The target was a phage tail assembly protein from Halomonas, possibly a single domain of it: MDEHGTPEYLTYSGDGHCDIELDRMVTLASGVEVGALRMREPTVEDQVRHDEAKGSEAAKEIATMAHLCEMSPDDIKRLPLKSYKRLQEAYQGFLL

The starting binder was a nanobody, numbered sequentially rather than by an antibody scheme: EVQLVESGGGLVQAGGSLRLSCVASGIDISSVIMAWYRQPPGNERDWVATIVGRSTYYADSVKGRFTVSRDNAKNTLYLQMNSLEPEDTATYYCWDHRNEIWGQGTLVTVSS

Co-folded model of the target and the binder:
Amino acid sequence: MDEHGTPEYLTYSGDGHCDIELDRMVTLASGVEVGALRMREPTVEDQVRHDEAKGSEAAKEIATMAHLCEMSPDDIKRLPLKSYKRLQEAYQGFLL
Amino acid sequence: EVQLVESGGGLVQAGGSLRLSCVASGIDISSVIMAWYRQPPGNERDWVATIVGRSTYYADSVKGRFTVSRDNAKNTLYLQMNSLEPEDTATYYCWDHRNEIWGQGTLVTVSS
């Protein structure tokens, strides 16, 4: 999981964030274009919020990813699936 | 309350340079996606540049001429504009993506 197992597009920082390089530029709902996203480390409170949320498991996961990345659920829904999979990998890397 | 205040606009000759500032209050700009937009007279706002983490991204029309940066200690976002062209004439806005907040804008006029 470290330098031998961590994908090159994920960079975990000592301040509790992961920088996630995307394979292409993406346009967020506002028209902002980015080629990278930043996820903060999930907390127990984030997990409780997820577990108590209403909706499908997919909708709950999207809301969680949006919250951790300082984005909206609409921003997440507009991502290519390949970009979204990188967010999922980043999240899993915090859990080890 | 989140507020963004742009400054540094003005009249400049083609080929000149300006540095715009956006002072933020009520948020820590180091943790959010920040952007610059511009609105040419009579037109819609267009995306200019984004900063997220340590990464910066630019519209094709400004790439190589404009540089976005931030000073976290001053909670200030900058846009360095070099080799200005008349087509760069616009009101420039700072954007806080998380809170969906615009600044009030600063006018840049580039004369030929």

The site centered on the target's strands and loops from Met25 to Arg38, alongside Glu70, Met71 and the helical Asp75. The nanobody met it with all three CDR loops and the framework residues Tyr37 and Trp47. All structures and changes in binding described here were computed, not measured. Each mutant was compared with the parent sequence, the best design up to that point.

## Ser31Val and Arg98Ser

This pair was predicted to strengthen binding and became the parent sequence. In CDR3, Arg98 had formed a salt bridge with target Glu70; serine hydrogen-bonded to that residue's backbone instead. Val31 in CDR1 only grazed the target. The salt bridge was evidently dispensable, though neither mutation could be credited alone.

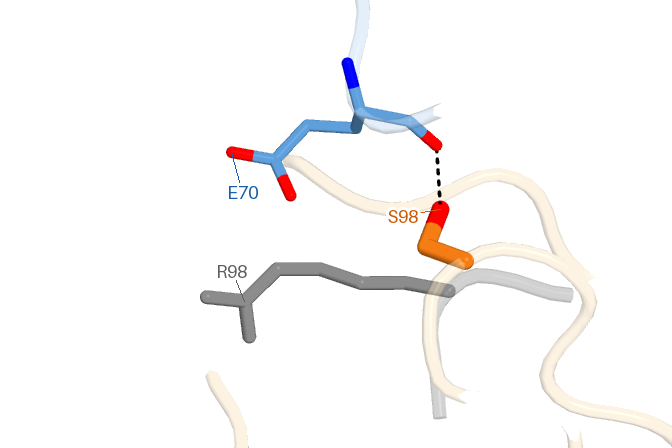
Arg98Ser beside target Glu70, with the old side chain gray, the new one orange and the target blue. Dashes in these pictures mark polar contacts in a single prediction; the text counts only contacts that most of the models share.

## Tyr57Trp and Trp95Tyr

The mutant scored far below the parent sequence, with no reliable binding pose. Tyr57 in CDR2 had lain against target Met25 and Val34 through Ala36, while Trp95 in CDR3 hydrogen-bonded to target Ser30. Either exchange of aromatic rings could have spoiled the fit.

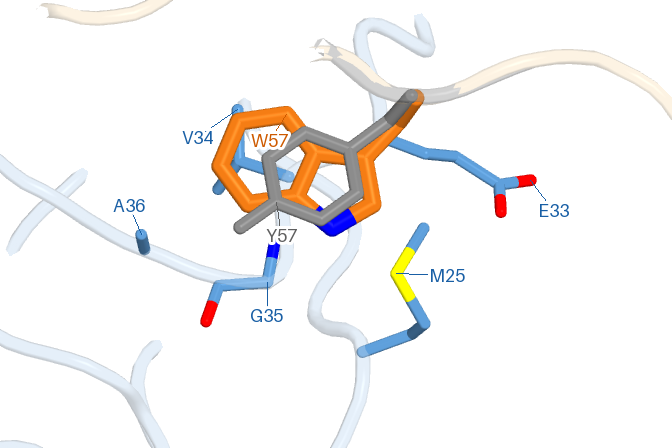
Tyr57Trp, overlaid on the parent pose, near target Met25 and Val34.

## Ser55Lys and Tyr57Arg

These CDR2 mutations were predicted to be severely damaging, and the complex could not be placed confidently. Ser55 had only brushed target Ala36. Two long, positive side chains may have suited the largely nonpolar patch under Tyr57 poorly.

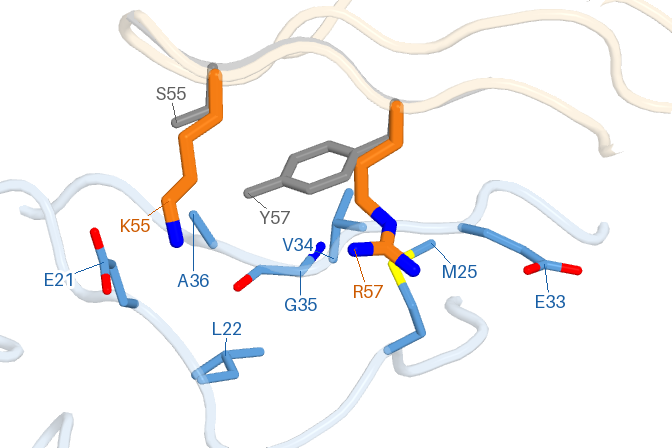
Ser55Lys and Tyr57Arg, overlaid on the parent pose, near target Met25, Val34 and Ala36.

## Ser55Ala and Ser98Gly

Together these were expected to reduce affinity sharply. No dependable pose emerged. Ser55 had contributed little direct contact, so losing the side chain of Ser98, which bonded to the backbone of target Glu70, was a plausible but unproven cause.

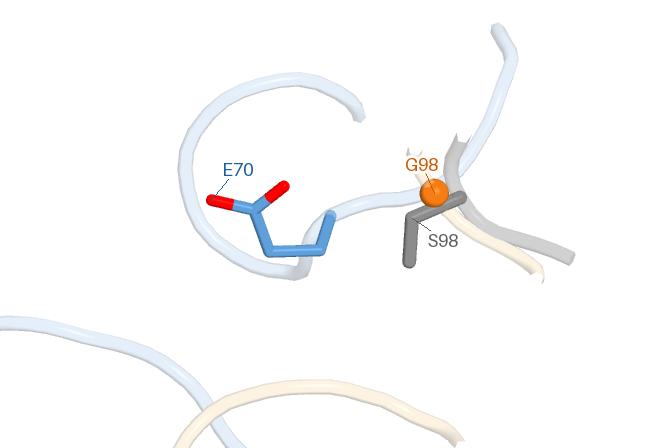
Ser98Gly beside target Glu70.

## Gly53Lys and Tyr57His

Predicted binding weakened greatly, leaving the orientation uncertain. Gly53 in CDR2 had sat at the edge of target Asp19 and Arg38, where lysine might have been crowded or repelled by the arginine. The effect of His57 could not be separated.

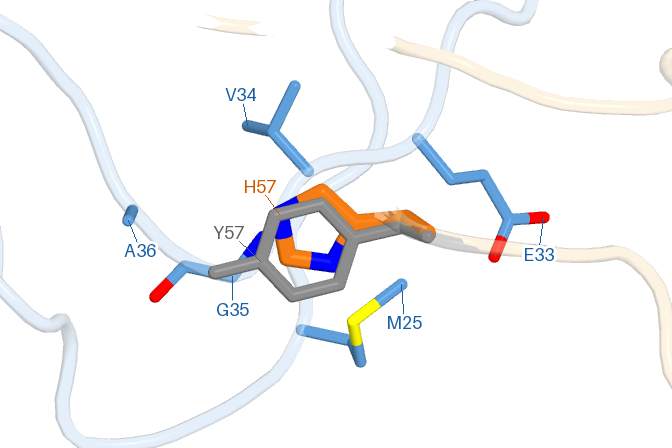
Tyr57His, overlaid on the parent pose, near target Met25 and Val34.

## Ile33Phe and Val52Lys

This combination scored far lower and gave no convincing complex. Ile33 in CDR1 had rested on target Met71, and Val52 in CDR2 on target Val34 and Leu37. A bulky ring and a charge probably fitted these hydrophobic contacts badly.

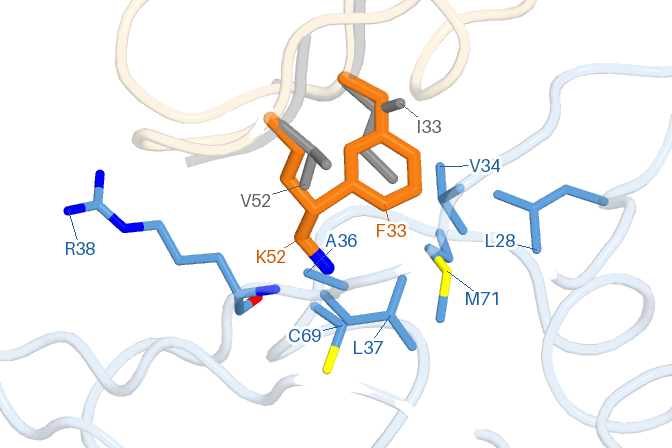
Ile33Phe and Val52Lys, overlaid on the parent pose, near target Val34, Leu37 and Met71.

## Tyr57Glu

Glutamate was predicted to be advantageous and was carried forward. It still lay against target Met25, Val34 and Gly35, but gave up tyrosine's hydrogen bond to the Ala36 backbone, and binder Thr50 lost touch with target Val34. The ring was therefore unnecessary, although the contacts did not explain the gain.

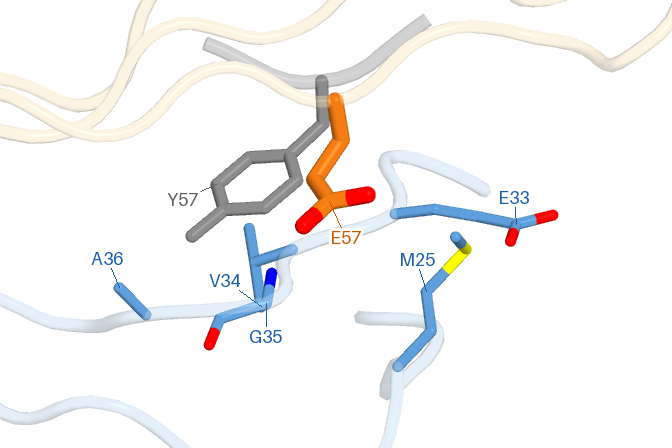
Tyr57Glu beside target Met25, Val34 and Gly35.

## Ala35Val

This CDR1 mutation was predicted to weaken binding greatly. Valine pressed on target Val32, which alanine had only grazed. Despite added contacts elsewhere in CDR1, binder Tyr37 lost its hydrogen bonds to the backbone of target Ser30 and Val32, and Trp47 left target Glu33. The extra bulk apparently pushed the framework off the target.

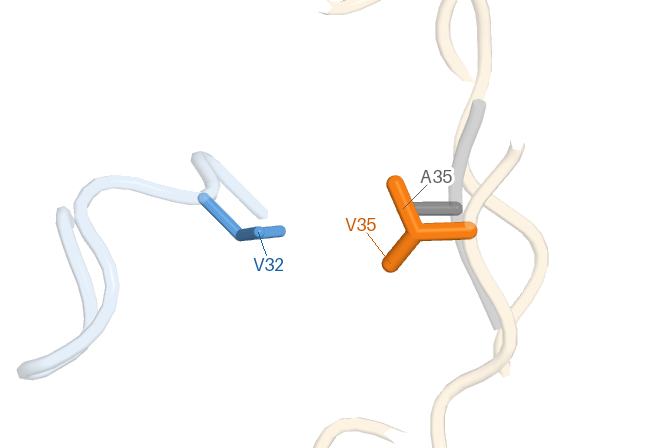
Ala35Val beside target Val32.

## Thr50Asn

Asparagine scored far below the parent sequence, without a trustworthy pose. Thr50 in CDR2 had touched target Val32 and hydrogen-bonded to the Glu33 backbone. An amide can also form such bonds, but its longer reach probably mismatched the spacing.

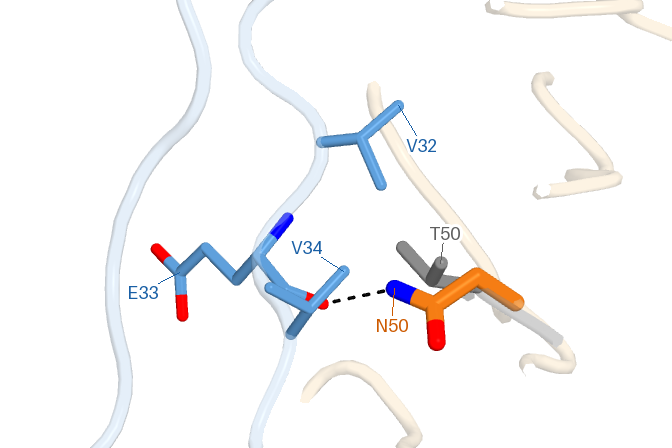
Thr50Asn beside target Val32 and Glu33.

## Val52Leu and Arg54Lys

Though conservative, these CDR2 mutations were expected to reduce affinity steeply, and the pose became unreliable. Val52 had contacted target Leu37, and Arg54 had formed a salt bridge with target Asp19. Side-chain shape may have mattered at either position.

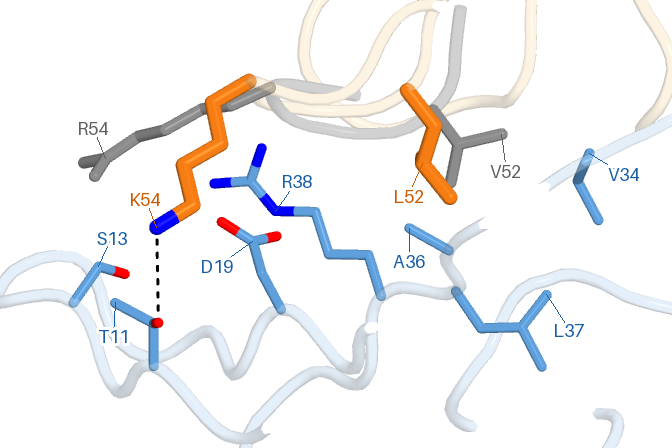
Val52Leu and Arg54Lys near target Asp19, Leu37 and Arg38.

## Ile33Leu, Val52Ala and Ser98Asp

The triple mutant was predicted to be highly damaging and lacked a credible pose. It altered the hydrophobic contacts with target Met71 and Leu37 and put a negative charge near target Glu70. Any of these could have contributed.

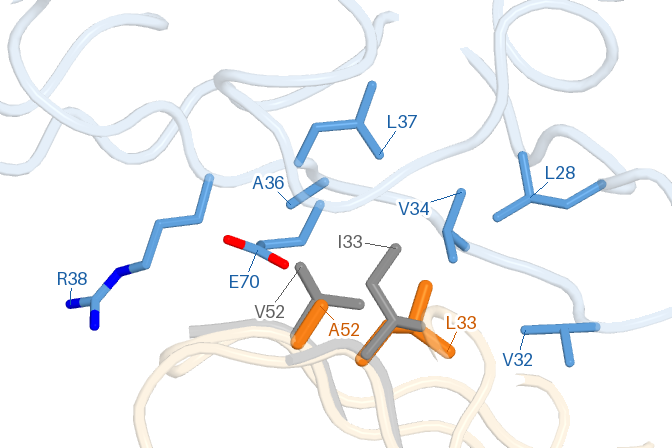
Ile33Leu and Val52Ala, overlaid on the parent pose, near target Val34, Leu37 and Glu70.

## Ile33Thr

This mutation alone scored far lower, with no secure placement on the target. Threonine kept isoleucine's branching but was shorter and polar, suggesting that target Met71 needed a full hydrophobic partner.

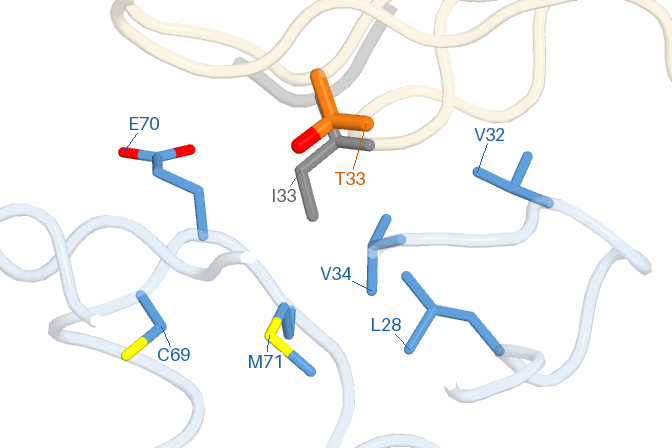
Ile33Thr near target Leu28 and Met71.

## Val52Ala

On its own, alanine was predicted to weaken binding drastically, and no firm pose remained. Removing two methyl groups probably left a gap against target Leu37. This mutation could have sufficed to undermine the earlier triple mutant.

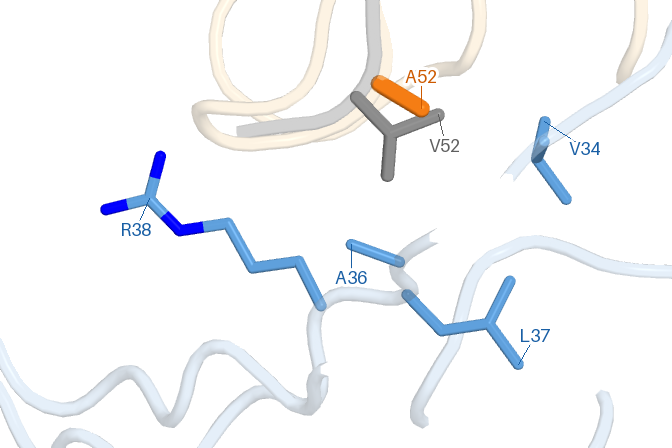
Val52Ala near target Val34 and Leu37.

## Gly53Ser and Glu57Ser

The two serines were expected to enhance affinity and entered the parent sequence. Unlike glycine, Ser53 hydrogen-bonded to target Asp19 and lay against Arg38. Ser57 kept only the contact with target Met25, and binder Arg70 was no longer near the like-charged target Arg38. The new bond was a likely contributor, but was not tested separately.

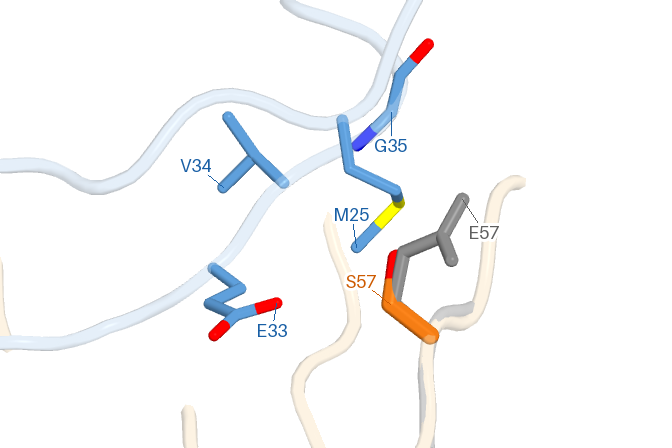
Glu57Ser beside target Met25, Val34 and Gly35.

## Val32Tyr, Ser55Asp and Ser98Ala

This mutant fell far below the parent sequence in predicted binding, and its pose was indeterminate. Binder Val32 and Ser55 had been peripheral, whereas alanine removed the Ser98 hydroxyl beside the backbone of target Glu70. That loss, the added bulk or the new charge could have been responsible.

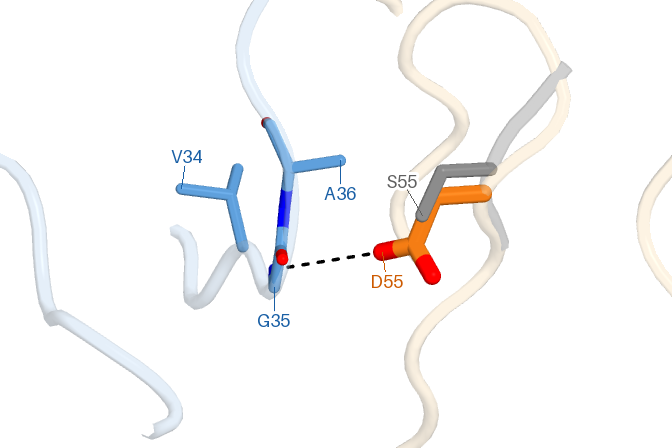
Ser55Asp near target Gly35 and Ala36.

## Ile33Leu, His97Leu and Ser98Arg

These mutations were predicted to be very damaging, yielding no well-defined complex. His97 in CDR3 had nestled against target Leu28 and Val32 while hydrogen-bonding to Ser30 and Asp75. Leucine could not make those bonds, though the other two mutations obscured its share.

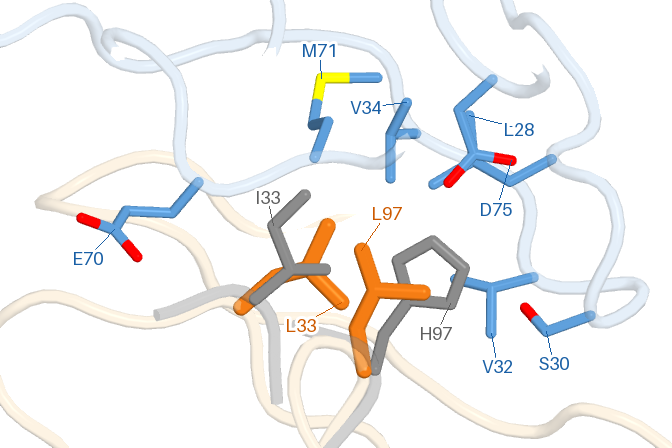
His97Leu and Ile33Leu near target Leu28, Ser30, Met71 and Asp75.

## Ser53His

Histidine was expected to reduce affinity substantially. It touched target Asp19 and Arg38 but lost serine's hydrogen bond to Asp19. The backbone of binder Ser30 gained a bond to target Arg38, while binder Arg70 again approached that positive charge. A small hydrogen-bond donor seemed to fit better than a ring.

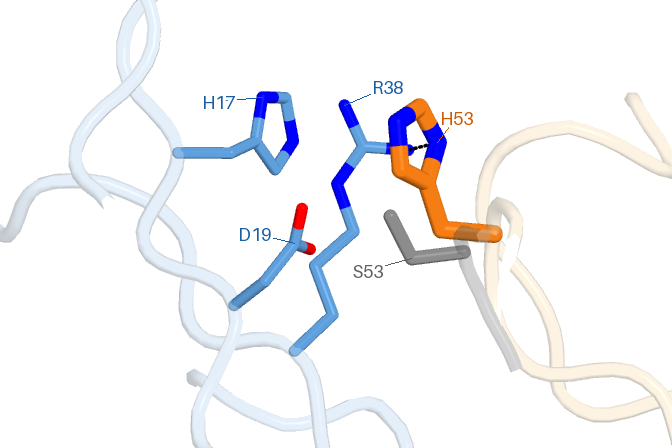
Ser53His beside target His17, Asp19 and Arg38.

## Ser30Thr, Thr50Ser and Glu100Tyr

This mutant scored above the parent sequence and was kept. Ser50 retained the hydrogen bond to the backbone of target Glu33 but released target Val32, against which binder Ala35 now settled. Thr30 in CDR1 stayed marginal, and Tyr100 in CDR3 skimmed target Ala29, Ser72 and Asp75, where glutamate had made no steady contact. No single mutation could be credited.

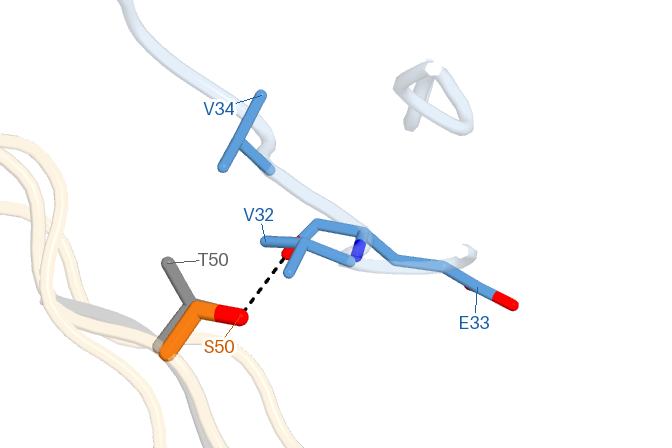
Thr50Ser beside target Val32 and Glu33.

## The resulting design

The best design carried Ser30Thr, Ser31Val, Thr50Ser, Gly53Ser, Tyr57Ser, Arg98Ser and Glu100Tyr. It was predicted to bind far better than the starting nanobody, with a confidently modelled interface.

Its sequence was: EVQLVESGGGLVQAGGSLRLSCVASGIDITVVIMAWYRQPPGNERDWVASIVSRSTSYADSVKGRFTVSRDNAKNTLYLQMNSLEPEDTATYYCWDHSNYIWGQGTLVTVSS

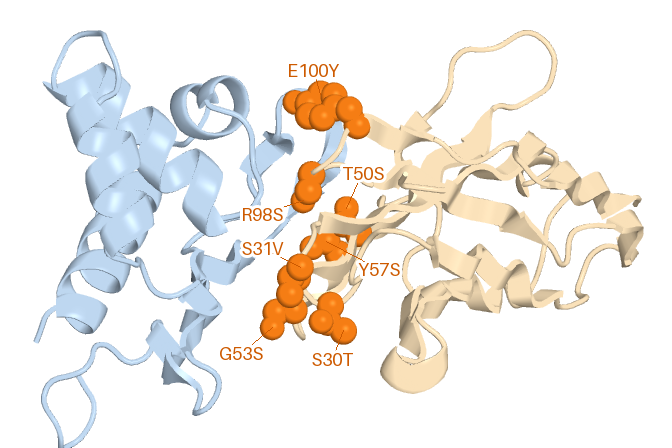
The final complex, with the target pale blue, the binder pale orange and the mutated side chains as orange spheres.

## What the target wanted

The predictions favored closely fitted hydrophobic residues, with binder Ile33 on target Met71 and Val52 on target Val34, Ala36 and Leu37. They also favored a small Ala35 against target Val32, beside the framework contacts of Tyr37 and Trp47. In CDR3, Trp95 and His97 held target Ser30, with His97 also bonding to Asp75, although neither was mutated alone.

Small hydroxyl side chains were favored around this core: binder Ser50 at the backbone of target Glu33, Ser53 at Asp19, Ser57 at the Gly35 backbone and Ser98 at the Glu70 backbone. Position 57 also accepted glutamate and needed no ring.

The clearest things to avoid were shrinking binder Ile33 or Val52, enlarging Ala35, and placing asparagine at position 50 or histidine at 53. Keeping well-placed hydrogen bonds appeared to matter more than adding contact surface.